The target was a bacterial protein of the DUF4286 family. Its site combined a helical surface with neighboring strands and a short loop, offering both hydrophobic and charged side chains to a nanobody binder.

Target sequence: MKYAIVITYSFHPAWLQKTWQEREDYTRIHVEPIFASYAGKVSVRLFDAEAFSTRYSDFMLLETEDLKDYYYMIETLRESQLFKDNLVEFKEVILGIEDGFRNYERDVLNHPNP

Starting nanobody sequence: EVQLVESGGGLVQAGGSLRLSCAASGFDVSLYTMYWYRQAPGKEREWVAAILMNGATKYADSVKGRFTISRDNSKNTVYLQMNSLKPEDTAVYYCNVKIFYLDHGEYDYWGQGTQVTVSS

This is the structural model for those sequences.
Amino acid sequence: MKYAIVITYSFHPAWLQKTWQEREDYTRIHVEPIFASYAGKVSVRLFDAEAFSTRYSDFMLLETEDLKDYYYMIETLRESQLFKDNLVEFKEVILGIEDGFRNYERDVLNHPNP
Amino acid sequence: EVQLVESGGGLVQAGGSLRLSCAASGFDVSLYTMYWYRQAPGKEREWVAAILMNGATKYADSVKGRFTISRDNSKNTVYLQMNSLKPEDTAVYYCNVKIFYLDHGEYDYWGQGTQVTVSS
């Protein structure tokens, strides 16, 4: 069973005052190692959203087969320098199951999938 | 421009060894986490190994103890030493780097891949 999690977020002024090089270096040093620690367990993709929302500027899409891996990665991220420096605010978390109803049709209703 | 070029694949008998190379250009491999992935026919691409900026290494359970990721910063090259190869290791192997920007997405760079075939 594969889970998809969308986390919407925005940045505090201290982040926005950084140059592009400073933001790249900060992410590489303090954030990327956390994502790398969960390679093969939690996939991470990042998306721009500032033109599509007034409530958040970006979101991440996380995919995993084990919500415990997702939960531990997020706790590690919340304890990281990114949150200690108060640079980012998580806004909304949306959880879904890939093919949840299709699998219910197959496994409970005994309908063949196409 | 970022480029990754894999080499060192081939045909090998079960129990044998191969060393894959990934020559990188356009960035410094010592400053990023470098990954190996593989994709067997009819399967999704799966993660194999990573070497972090600080030199720490991580491996998928299926290859732990048999594969070793390393890098040579002077050659801007990442390696995957594959020992005790099994037929289920048969796949196209890809080198990968991900460059994350929290406020404008990620750049996900892949090589073209190198075929590894393990015969029984």

At the start, the binder's CDR1 and CDR2 loops lay along the target's helical stretch from E24 to S37, while CDR3 reached toward target F11, W15 and L46. All structures and outcomes here were computed, not measured. Each mutant was built on the best design so far, called the reference, and compared with it. Residues belong to the binder unless assigned to the target.

With K58L/F100Y, the complex was predicted to be more stable. In CDR2, L58 lay against target S37 as lysine had. In CDR3, Y100 kept the ring's contacts with target E32, F35 and L46 and added V44. Fuller packing may have helped, although neither mutation was tested alone. This mutant became the reference.

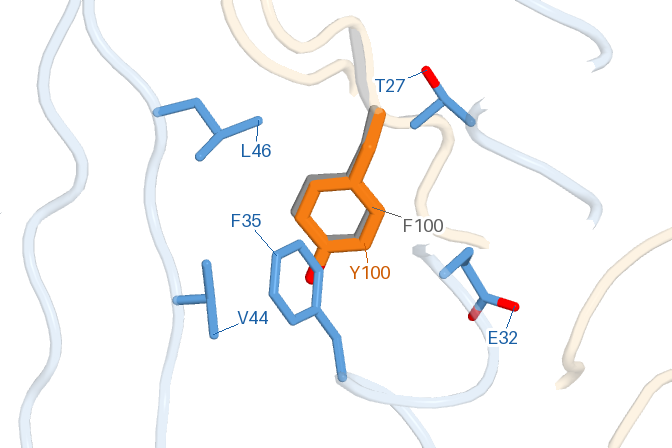
F100Y is shown with the old side chain gray, the new one orange, and target T27, E32, F35, V44 and L46 blue. Only one of the repeated predictions is pictured each time, with dashes for its possible hydrogen bonds; the text follows the consensus of the predictions, so the two can differ.

Mutant L31G/Y100V showed a large loss in predicted affinity. G31 in CDR1 traded packing against target R28 for a backbone hydrogen bond. V100 touched target T27 and E32 but lost F35, V44 and L46, suggesting that valine was too short to reach this hydrophobic patch.

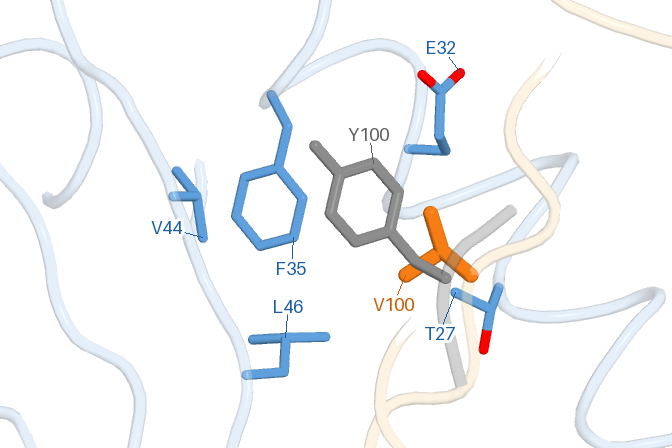
Y100V is shown with target T27, E32, F35, V44 and L46.

The Y101R/D103S mutations compromised predicted affinity. In CDR3, R101 replaced a hydrogen bond to target E24 with a salt bridge, while S103 did the reverse at target R23. The new ion pair may not have repaid the lost one, and nearby H104 and E106 also lost hydrogen bonds.

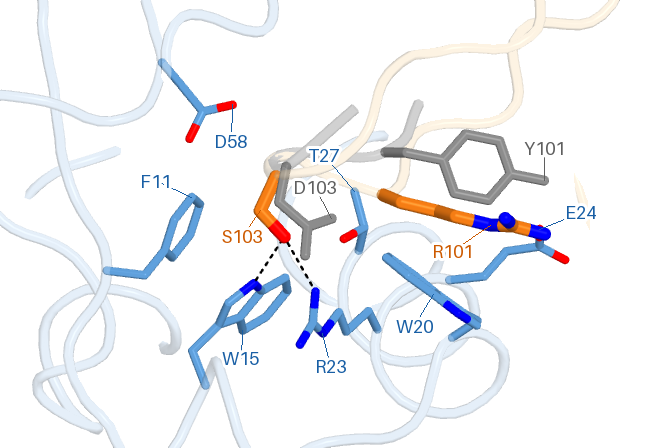
Y101R and D103S appear with target F11, W15, W20, R23 and E24.

With T33G/Y101R, the complex was expected to be less stable. G33 in CDR1 bonded to target E32 through its backbone but had no side chain to pack against target A36. R101 again paired with target E24, so a new salt bridge did not guarantee improvement.

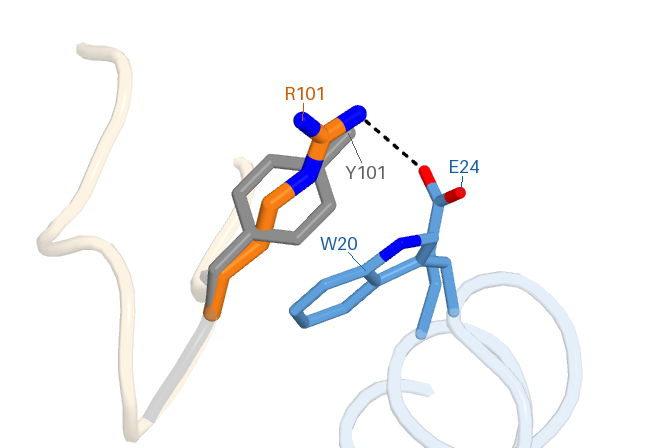
Y101R is drawn beside target W20 and E24.

Mutant L52W/L102F suffered a large computed loss in affinity. In the reference, L52 in CDR2 touched target A36, and L102 in CDR3 nestled among target F11, W15, T27, V31 and L82. Larger aromatic rings may have crowded these positions, but the mutant could not be placed reliably enough to tell.

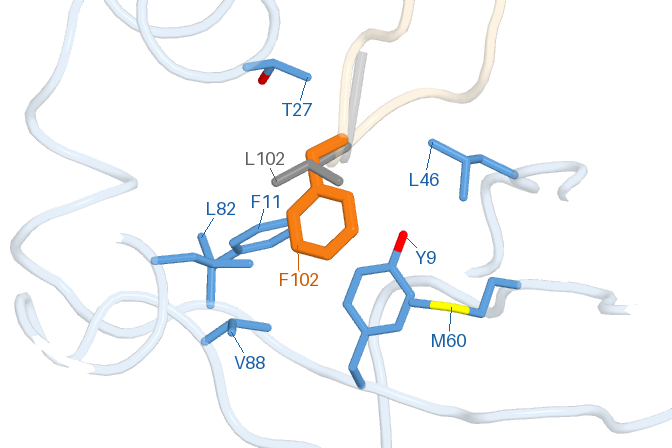
L102F is shown with target Y9, F11, T27, L46 and L82.

The L31E/D103G mutations lowered modelled affinity. E31 made a backbone hydrogen bond to target R28, but no salt bridge despite their opposite charges. G103 gave up the hydrogen bond to target W15 and the salt bridge to target R23, and L102 lost its backbone bond to target Y9, suggesting a less firmly held loop.

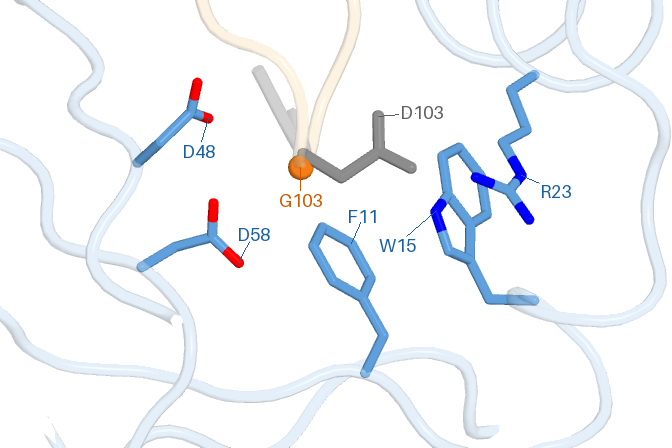
D103G appears with target F11, W15, R23, D48 and D58.

With T33R/Y101A, the predicted complex was far less stable. R33 lay across target E32, P33 and A36 without threonine's hydrogen bond, and A101 lost tyrosine's bond to target E24. Y35 and L52 lost contact with target A39 and A36, respectively, perhaps displaced by the long arginine.

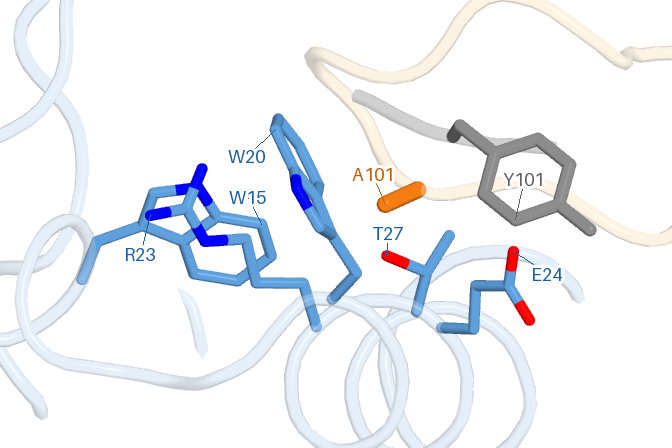
Y101A is drawn with target W20, R23, E24 and T27.

Mutant L31E/T33Y gave a large drop in predicted affinity. E31 again exchanged packing against target R28 for a backbone bond. Y33, like arginine, lost the hydrogen bond to target E32, and the same Y35 and L52 contacts disappeared. The repetition suggested little room for bulk at position 33.

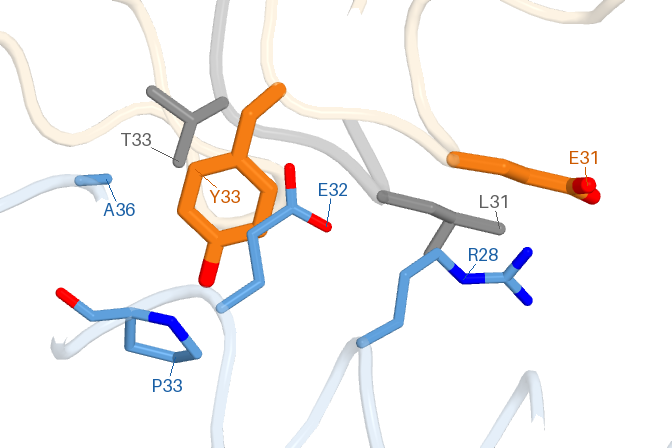
L31E and T33Y appear with target R28, E32, P33 and A36.

The M53V/Y100K mutations severely compromised computed affinity. M53 in CDR2 had only grazed the target, and valine made no lasting contact. K100 still reached target F35 and L46 but lost E32 and V44; a flexible, charged chain was probably a poor substitute for a broad ring.

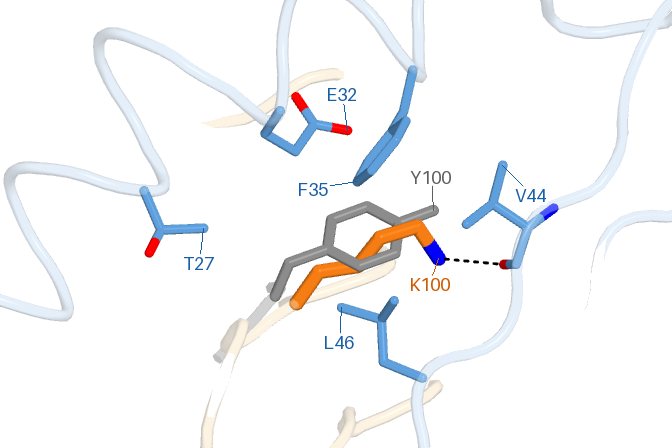
Y100K is shown with target E32, F35, V44 and L46.

With Y35R/D103N, the modelled complex was much less stable. R35 in CDR1 formed a salt bridge with target E32 but surrendered tyrosine's packing against target A36 and A39. N103 kept contact with target F11 and W15 but, being neutral, could not form the salt bridge to target R23. Either loss could have mattered.

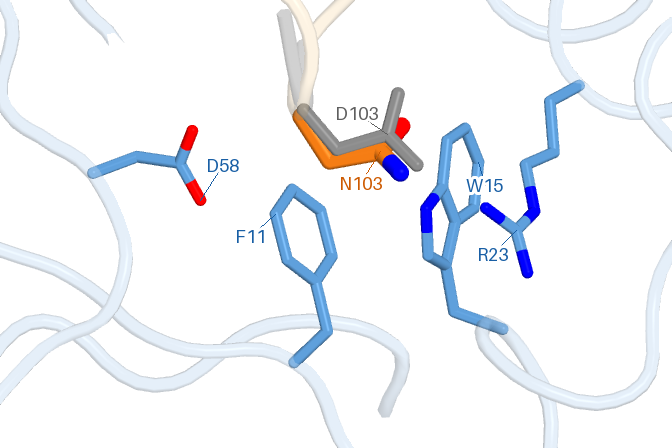
D103N is drawn with target F11, W15, R23 and D58.

Mutant T33N/L58A showed a steep loss in predicted affinity. T33 had bonded to target E32 and touched target A36, while L58 had rested on target S37. No dependable binding arrangement emerged, so contacts could not explain why these modest substitutions cost so much.

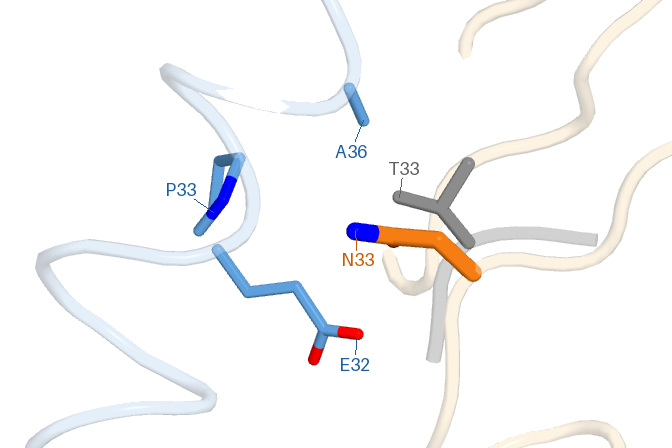
T33N appears beside target E32, P33 and A36.

The Y100V/L102M mutations sharply reduced expected affinity. V100 again failed to reach target F35, V44 and L46. M102 kept the backbone bond to target Y9 and packed against target Y9 and F11, but lost leucine's other partners. Both hydrophobic anchors of CDR3 thus appeared weakened.

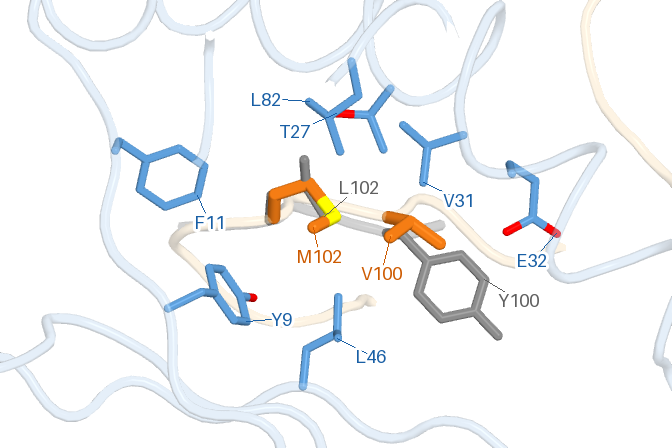
Y100V and L102M are shown with target Y9, F11, T27, V31, L46 and L82.

With T33A/E106S, the complex was predicted to be more stable. A33 held target E32 through a backbone hydrogen bond. In CDR3, S106 gave up glutamate's packing against target R45 but kept a bond to the backbone of target L46, adding packing and a backbone-to-backbone bond there. The shorter side chain may have let the loop settle against the strand, outweighing hydrogen bonds lost at Y35, Y101 and H104. This mutant became the reference.

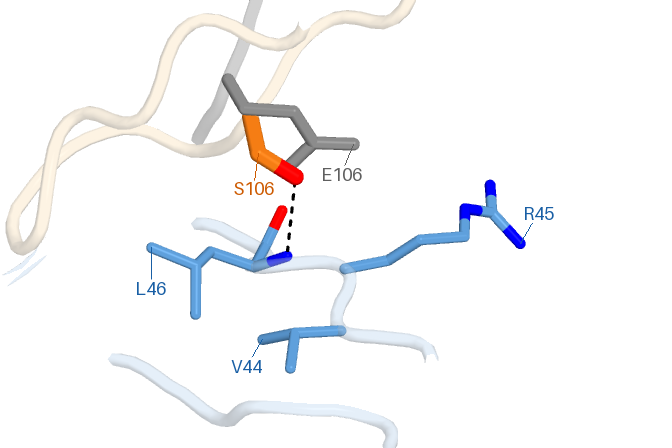
E106S is drawn with target V44, R45 and L46.

Mutant A50V/D103E showed essentially no change in predicted affinity and was not retained. V50 in CDR2 firmed up a marginal contact with target A39. E103 lost its contacts with target W15 but preserved the salt bridge to target R23, consistent with charge mattering more than exact length.

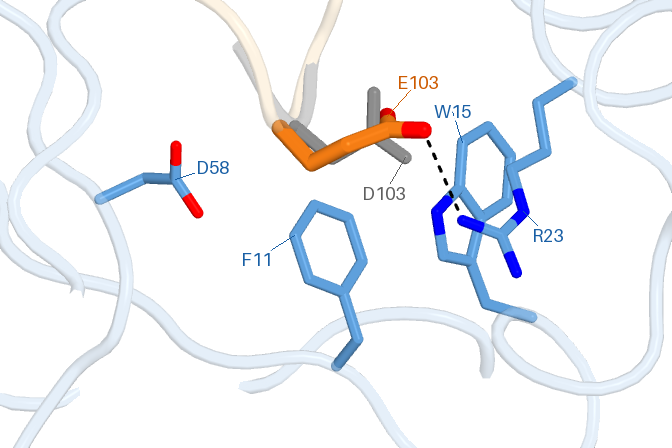
D103E appears with target F11, W15, R23 and D58.

The A33T/M53R mutations spared computed affinity, leaving the reference unchanged. T33 regained packing against target A36, while R53 replaced methionine's glancing contacts with a positive charge near target R28. Unless these effects cancelled, threonine and alanine served similarly, hinting that E106S had supplied the earlier gain.

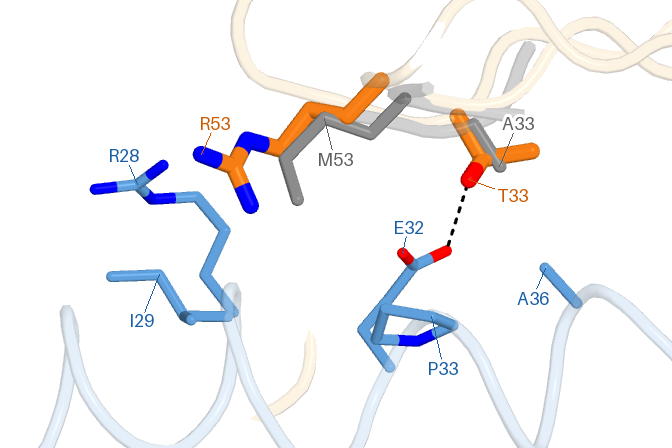
A33T and M53R are shown with target R28, I29, E32, P33 and A36.

With D103R/S106P, the complex was expected to be far less stable. Its geometry was too uncertain to assign contacts. Arginine would plausibly repel target R23, aspartate's former partner, while proline lacks a backbone amide hydrogen and could disrupt the pairing with target L46.

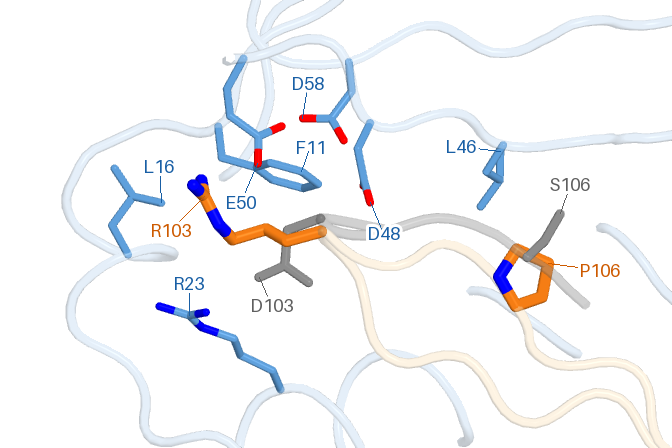
D103R and S106P appear with target F11, R23, L46 and D48.

Mutant K98G/Y101A lost predicted affinity. K98 in CDR3 had only brushed target E32, and glycine made no persistent contact. A101 lost the ring's packing against target W20 and E24. That loss, or the extra flexibility of glycine, may have loosened the loop.

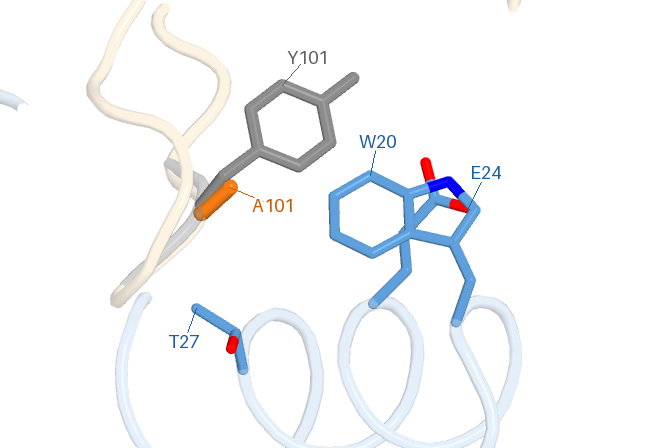
Y101A is drawn beside target W20, E24 and T27.

The M53A/H104R mutations left modelled affinity about the same and were not carried forward. A53 made no regular contact, and R104 in CDR3 merely skimmed target W20 and nearby acidic residues, where histidine had packed against the tryptophan. Both side chains seemed peripheral.

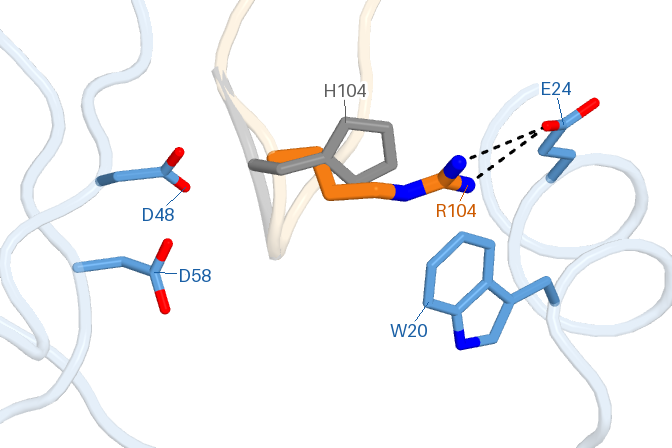
H104R is shown with target W20, E24, D48 and D58.

With Y35S/D103I, the predicted complex was far less stable. The short S35 no longer reached target A36 and A39. I103 still touched target F11, but its hydrocarbon side chain could neither hydrogen-bond to target W15 nor pair with target R23. Both mutations may have contributed.

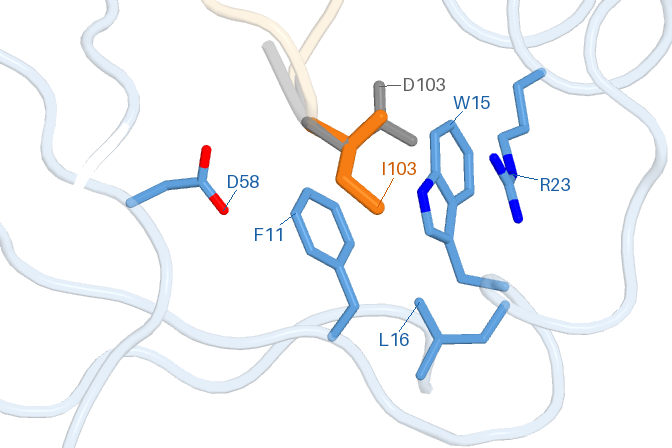
D103I appears with target F11, W15, L16 and R23.

The best design overall carried T33A/K58L/F100Y/E106S. It was predicted to bind far better than the starting nanobody, with a confidently modelled interface.

Final sequence: EVQLVESGGGLVQAGGSLRLSCAASGFDVSLYAMYWYRQAPGKEREWVAAILMNGATLYADSVKGRFTISRDNSKNTVYLQMNSLKPEDTAVYYCNVKIYYLDHGSYDYWGQGTQVTVSS

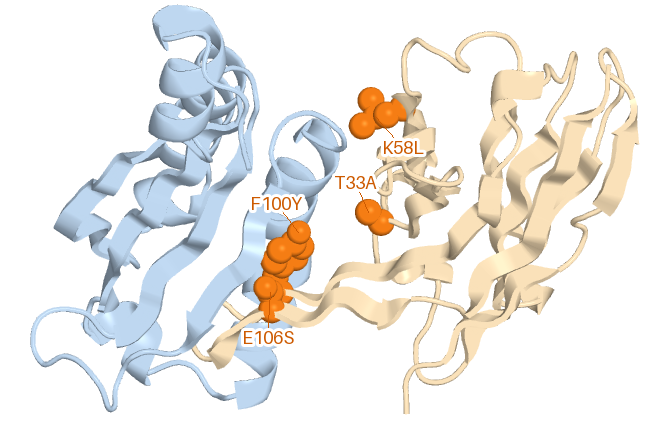
The final complex is shown with the target pale blue, the binder pale orange, and side chains differing from the start as orange spheres.

For this target, the predictions favored an interface carried by CDR3: tyrosine at 100 against target F35, V44 and L46, leucine at 102 among target F11, W15, V31 and L82, and an acidic residue at 103 facing target R23. They also favored tyrosine at 101 beside target W20 and E24, and serine at 106 along the backbone of target L46. On the helical surface, they preferred alanine or threonine at 33 and tyrosine at 35, with leucines retained at 52 and 58, while 53 and 104 appeared tolerant. Because mutations came in pairs, each preference remained an inference. The changes to avoid were bulk at 33, removal of the rings at 35, 100 or 101, replacement of L102, loss of negative charge at 103, and probably proline at 106.